How can a small protein cover a helical surface where leucines and a tyrosine lie among charged and amide side chains? It has to bury the greasy groups without leaving the polar ones short of partners. The target here is a bacterial four helix bundle protein, and the design is a 79-residue minibinder. None of these binders has been made or assayed, so every structure and outcome is a prediction.

Target sequence: MQDYKELLVWQKSHAFVLSIYKSLLTFPKDEAFNLISQLKRASTSIPTNIAEGTGRFTQKDFASYLQIALGSSHEVEYLILLSKDLGFMNPEPYQLHWQHINEIKAMLISLIKKVRN

Starting binder: DSETEKKIAEVAEKLVKLFMKAGFTESEAKKLAAALISNYKSQGLDEKEVLEKLEDMKKRMEKIQAKKAKAQAELYANQ

Backbone model:
């Protein structure tokens, strides 16, 4: 049984969630409430599903949870783009989040291939 | 011009539907689409540039939603 805290992709996803929450503090709450909620939900889903997957008995089940985490990473990518284009997120934090989410996506894809092999 | 304005309205309607698939209410989705257009115009973008930005957002959302649906379908198939 694998400890999810030892997985680099979990560590990066956890840190990413913290950085997203920090950026969300600057969003105008009255204008962005549902977007804030959706971005919190989608970003936290990534490390949550990685951790859930490591608790599974089979590699097939592990890979399935990683696929859900990957889906959530795609959702975060469009939500941060939306946040930038609405003017709620400045270009500089957006670029950092974009780099980090794409790194996480690449790591998830690689891990899924390894687990299914 | 009039044709570009019509295309902007058409893409905005499609964006509203995509926002609703992402979990926003219809009222929220309409506000988001209007806010996108307003923000692009405030950046100094003309109507053709606004249309290009909206089409790009639509294409990105369609692609992302398709990948999310595929990932969820794969989870069910593995159970």

Each step makes one mutation in the parent sequence, meaning the best binder so far.

Problem: Glu74, on the binder's third helix, only grazes the target's Ser64, Gln67 and Arg116. What does arginine in place of Glu74 do?

Solution: Predicted binding is about the same, and glutamate stays. The arginine sits near the like charge of target Arg116, apparently at little cost.

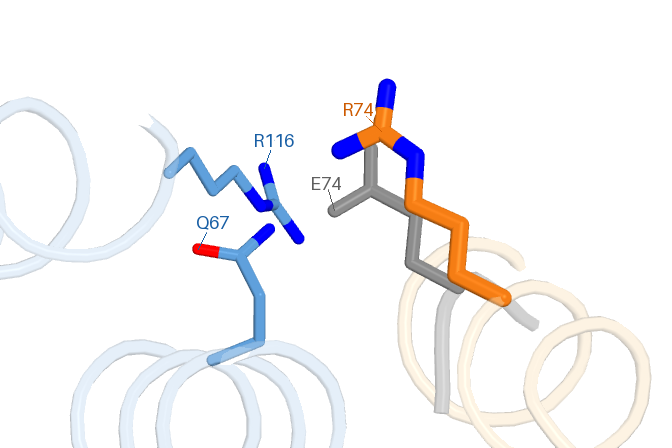
Arginine (orange) in place of Glu74 (gray), with target Gln67 and Arg116 in blue. Dashes in these pictures mark polar contacts in a single prediction; the description keeps to bonds found in a majority of the models.

Problem: Ala35, on the binder's second helix, brushes target Leu86. How does glycine in place of Ala35 fare?

Solution: This is a better predicted binder and becomes the parent sequence. Glycine also hardly meets Leu86, and the third helix loses some packing, so the contacts do not explain the gain.

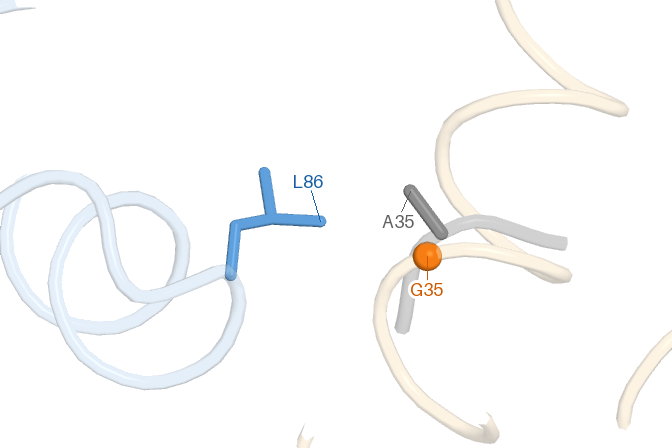
Glycine in place of Ala35, beside target Leu86.

Problem: Glu28, on the second helix, rests against target Asn34 and hydrogen-bonds to it. What follows from tyrosine in place of Glu28?

Solution: A better predicted binder results, and tyrosine is kept. It still lies against Asn34 but hydrogen-bonds to the backbone of target Glu31. The ring probably offers a broad packing face while carrying its hydroxyl to a new partner.

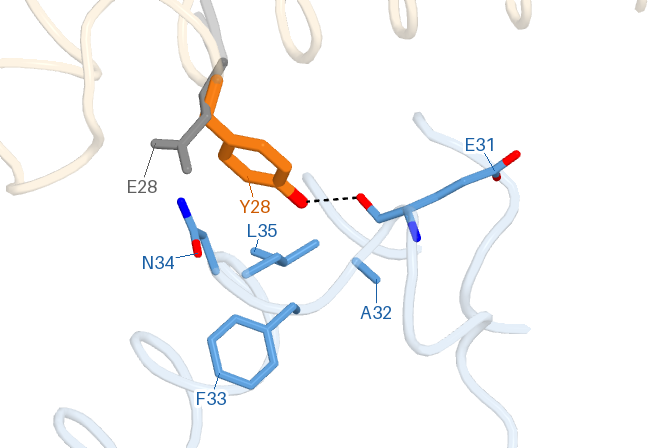
Tyrosine in place of Glu28, with target residues Glu31 through Leu35.

Problem: Tyr40, on the second helix, leans on target Asp85 and hydrogen-bonds to it. What about lysine in place of Tyr40?

Solution: The variant is a poorer predicted binder, so tyrosine remains. Lysine forms a salt bridge with Asp85, but a flexible charge pair may not repay the lost ring packing and hydrogen bond.

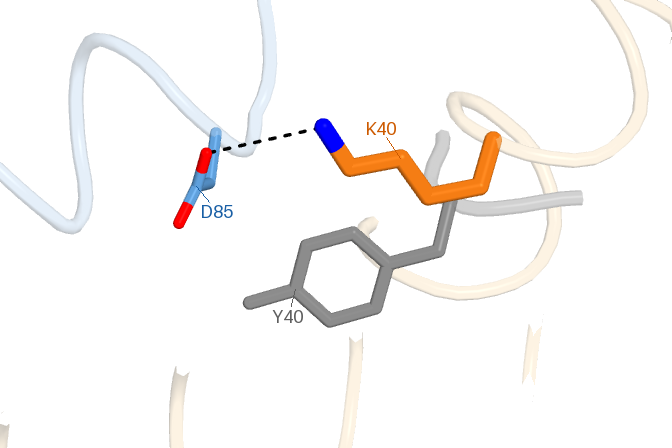
Lysine in place of Tyr40, beside target Asp85.

Problem: In the current parent sequence, Glu74 forms a salt bridge with target Arg116. Does aspartate in place of Glu74 matter?

Solution: The prediction hardly moves, and glutamate stays. The shorter side chain has no lasting target contact. Together with the arginine result, this suggests that the position contributes little.

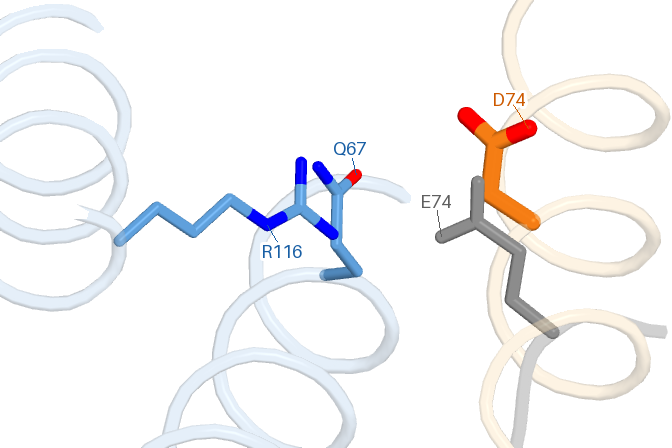
Aspartate in place of Glu74, with target Gln67 and Arg116.

Problem: Phe24, in the loop between the binder's first two helices, nestles against target Asn34, Leu35 and Gln38. What happens with methionine in place of Phe24?

Solution: It is a poorer predicted binder and is dropped. Methionine only skims Asn34 and Gln38, so a flexible chain seems unable to fill the ring's space.

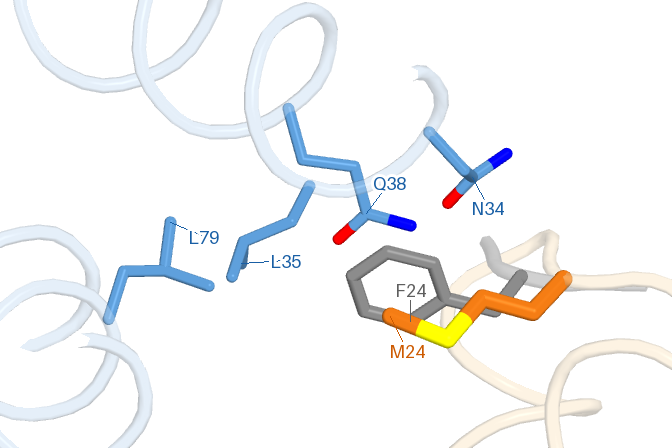
Methionine in place of Phe24, among target Asn34, Leu35, Gln38 and Leu79.

Problem: Against those same three target residues, how does leucine in place of Phe24 compare?

Solution: Leucine makes a far poorer predicted binder, and phenylalanine stays. Of the three contacts, only Asn34 survives. Both replacements are hydrophobic, which suggests that the ring's size and flat shape count.

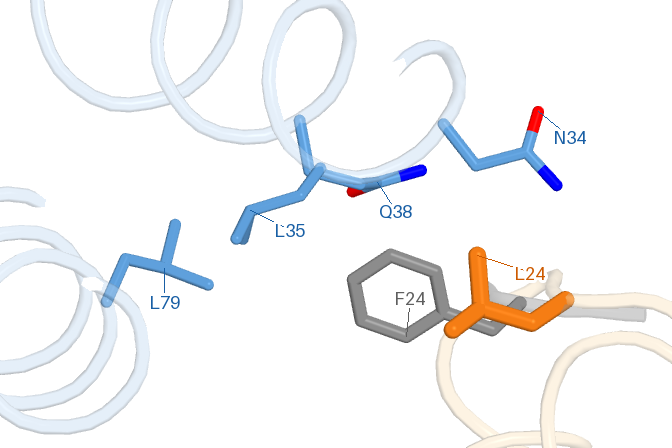
Leucine in place of Phe24, among target Asn34, Leu35, Gln38 and Leu79.

Problem: Asn39, on the second helix, touches target Asp85 and Leu86 and hydrogen-bonds to the Asp85 backbone. What does aspartate in place of Asn39 bring?

Solution: The result is a far poorer predicted binder and is discarded. Only the Leu86 contact remains at this position. Aspartate cannot donate a hydrogen bond as the amide can, and its charge probably repels Asp85.

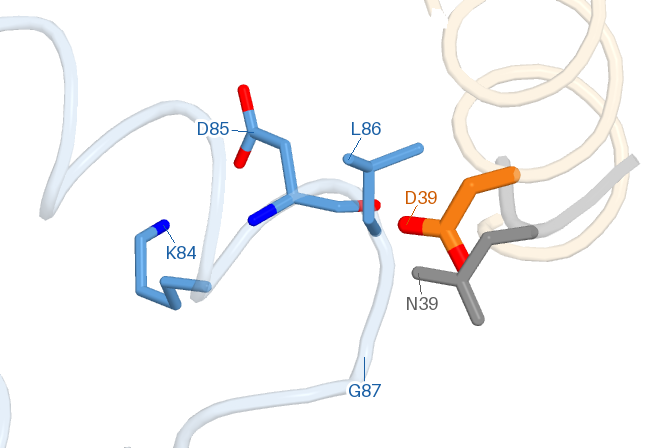
Aspartate in place of Asn39, with target Lys84, Asp85, Leu86 and Gly87.

Problem: Ala22, on the binder's first helix, just reaches target Gln38 and Tyr78. What is the effect of valine in place of Ala22?

Solution: The two are comparable predicted binders, so alanine stays. Valine settles against Tyr78, but the added contact brings no evident benefit.

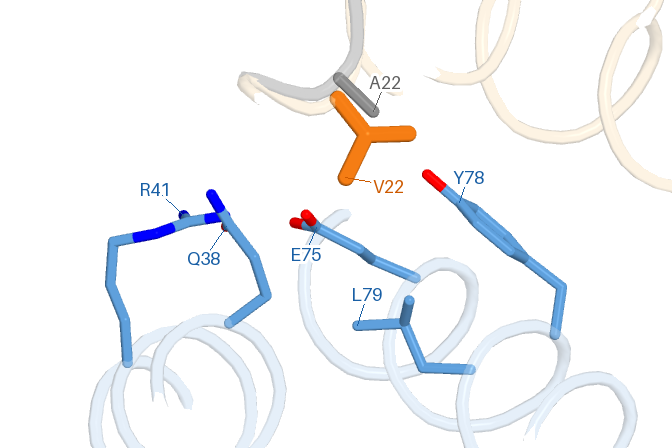
Valine in place of Ala22, with target Gln38, Tyr78 and their neighbours.

Problem: Leu32, on the second helix, lightly touches target Leu82 and Leu86. How does isoleucine in place of Leu32 do?

Solution: Predicted binding is essentially unchanged, and leucine is retained. Isoleucine rests on Leu86, and this marginal position seems to accept either shape.

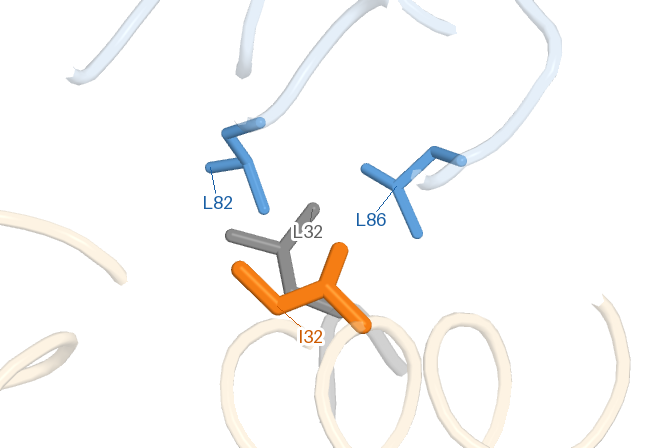
Isoleucine in place of Leu32, beside target Leu82 and Leu86.

Problem: Arg60, on the third helix, lies against target Leu81. What comes of alanine in place of Arg60?

Solution: This mutation gives a better predicted binder and is carried forward. Alanine scarcely reaches Leu81, but binder Ala22, Phe24 and Ile64 gain packing against target Tyr78, Leu79 and Glu77, respectively, while a few other contacts lapse. Removing a bulky charge may let the helices settle together.

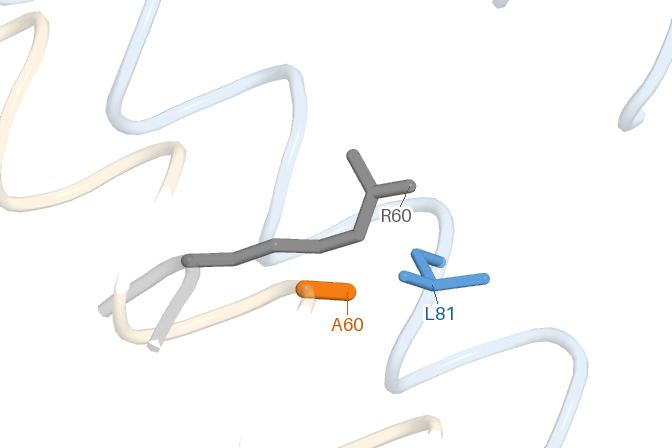
Alanine in place of Arg60, beside target Leu81.

Problem: Leu36, on the second helix, sits among target Leu82, Asp85 and Leu86. What does phenylalanine in place of Leu36 do?

Solution: It is a far poorer predicted binder, and leucine stays. No bound arrangement can be modelled reliably, so there are no contacts to read. The ring may be too large for this space.

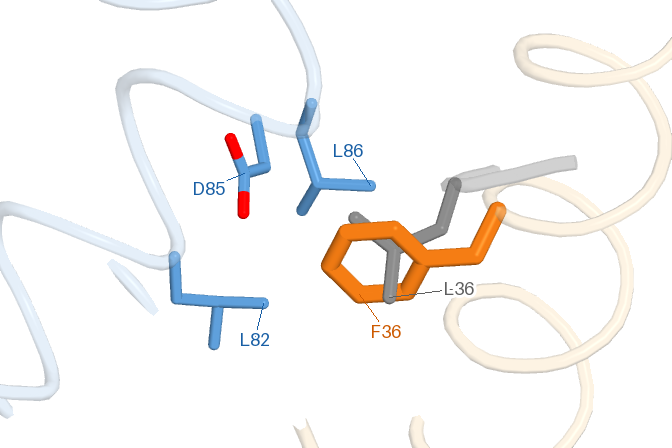
Phenylalanine in place of Leu36, with target Leu82, Asp85 and Leu86.

Problem: Phe19, on the first helix, presses on target Leu82. How does proline in place of Phe19 fare?

Solution: Proline yields a far poorer predicted binder and is rejected. The binder shifts, proline meets target Leu79, and binder Phe24 loses target Leu35 and Gln38. Proline lacks both an aromatic ring and a backbone amide hydrogen, so lost packing and a distorted helix could each contribute.

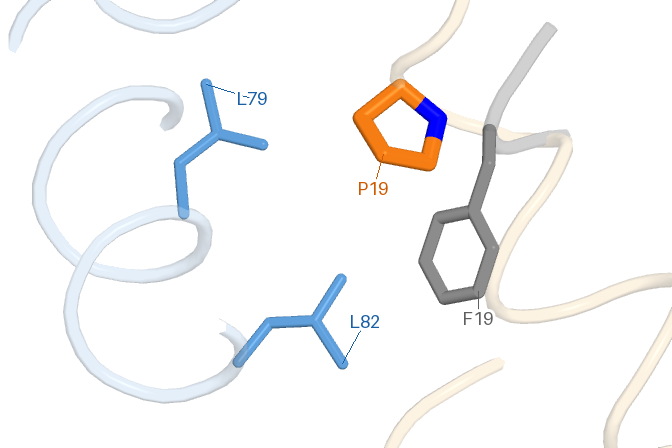
Proline in place of Phe19, with the old binder overlaid on the new pose near target Leu79 and Leu82.

Problem: Met57, on the third helix, contacts target Leu81, Leu82 and Asp85. What about histidine in place of Met57?

Solution: The design is a better predicted binder and becomes the parent sequence. Histidine fits against target Tyr78, Leu82 and Asp85 and hydrogen-bonds to Tyr78 and Asp85. A polar ring likely suits this mixed patch because it can pack and bond at once.

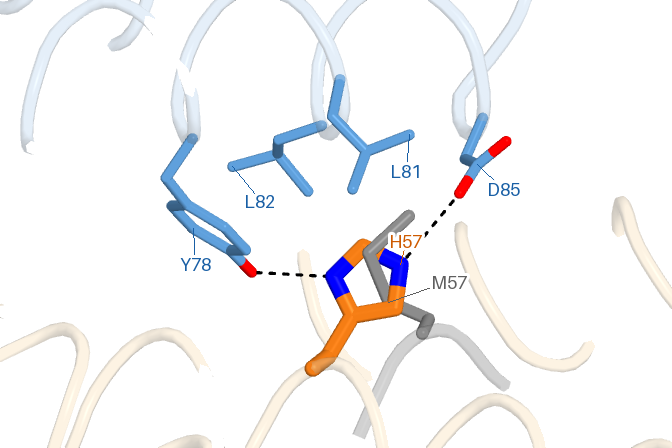
Histidine in place of Met57, among target Tyr78, Leu81, Leu82 and Asp85.

Problem: Ile64, on the third helix, meets target His74, Glu75 and Tyr78. Does methionine in place of Ile64 change anything?

Solution: It makes a better predicted binder and is kept. Methionine touches the same residues, while binder His57 gains packing against target Leu81, and binder Lys68 against target Gly71 and Glu75. An unbranched side chain may let the helix lie closer.

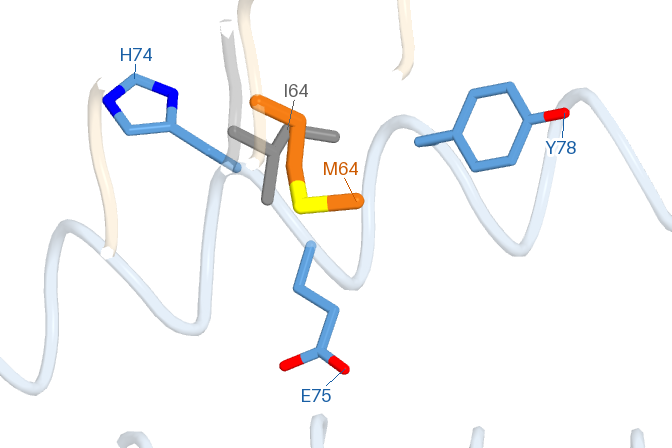
Methionine in place of Ile64, with target His74, Glu75 and Tyr78.

Problem: Met61, on the third helix, rests on target Tyr78. What follows from leucine in place of Met61?

Solution: Predicted binding stays level, and methionine remains. Leucine also covers Tyr78, suggesting that either hydrophobic chain serves.

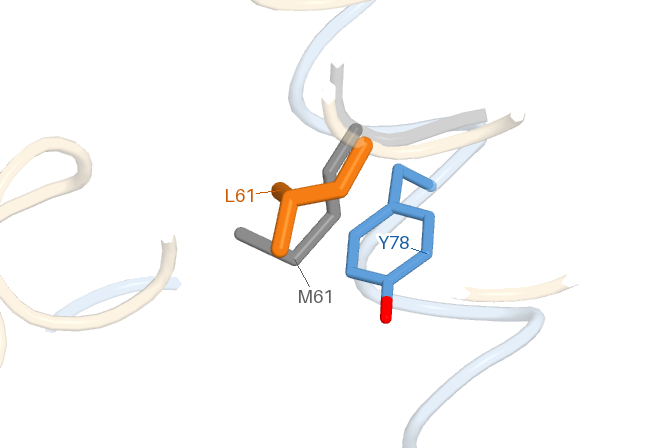
Leucine in place of Met61, beside target Tyr78.

The best design carries tyrosine in place of Glu28, glycine in place of Ala35, histidine in place of Met57, alanine in place of Arg60 and methionine in place of Ile64. It is a far better predicted binder than the starting design, and its interface is modelled with confidence.

Final binder: DSETEKKIAEVAEKLVKLFMKAGFTESYAKKLAAGLISNYKSQGLDEKEVLEKLEDHKKAMEKMQAKKAKAQAELYANQ

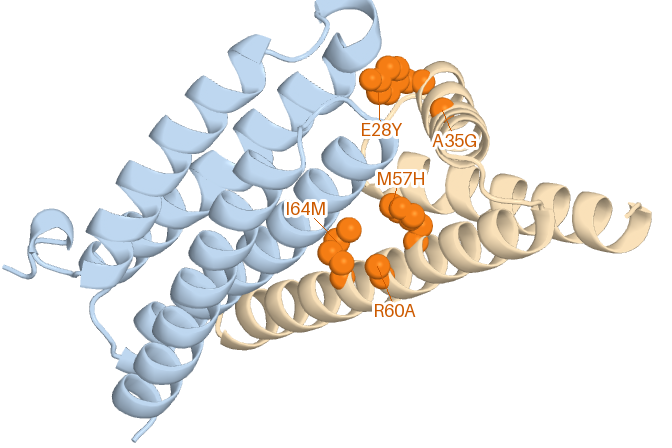
The final complex, with the target pale blue, the binder pale orange and the side chains that differ from the start as orange spheres.

The predictions favor a closely fitted hydrophobic centre, with binder Phe19 against target Tyr78 and Leu82, binder Leu36 against target Leu82 and Leu86, and a flexible Met64 on the binder beside target Tyr78. Methionine or leucine serves at binder position 61, and small residues are preferred at 35 and 60. Near target Asn34 and Leu35, aromatic rings are favored at binder positions 24 and 28. Around target Asp85, the preferred partners are hydrogen-bond donors that also pack: the binder's Asn39, Tyr40 and His57.

In the binder, the predictions argue against proline at 19, methionine or leucine at 24, a bulky ring at 36, a negative charge at 39 and lysine at 40. The mutations tried at 22, 32 and 74 make little predicted difference.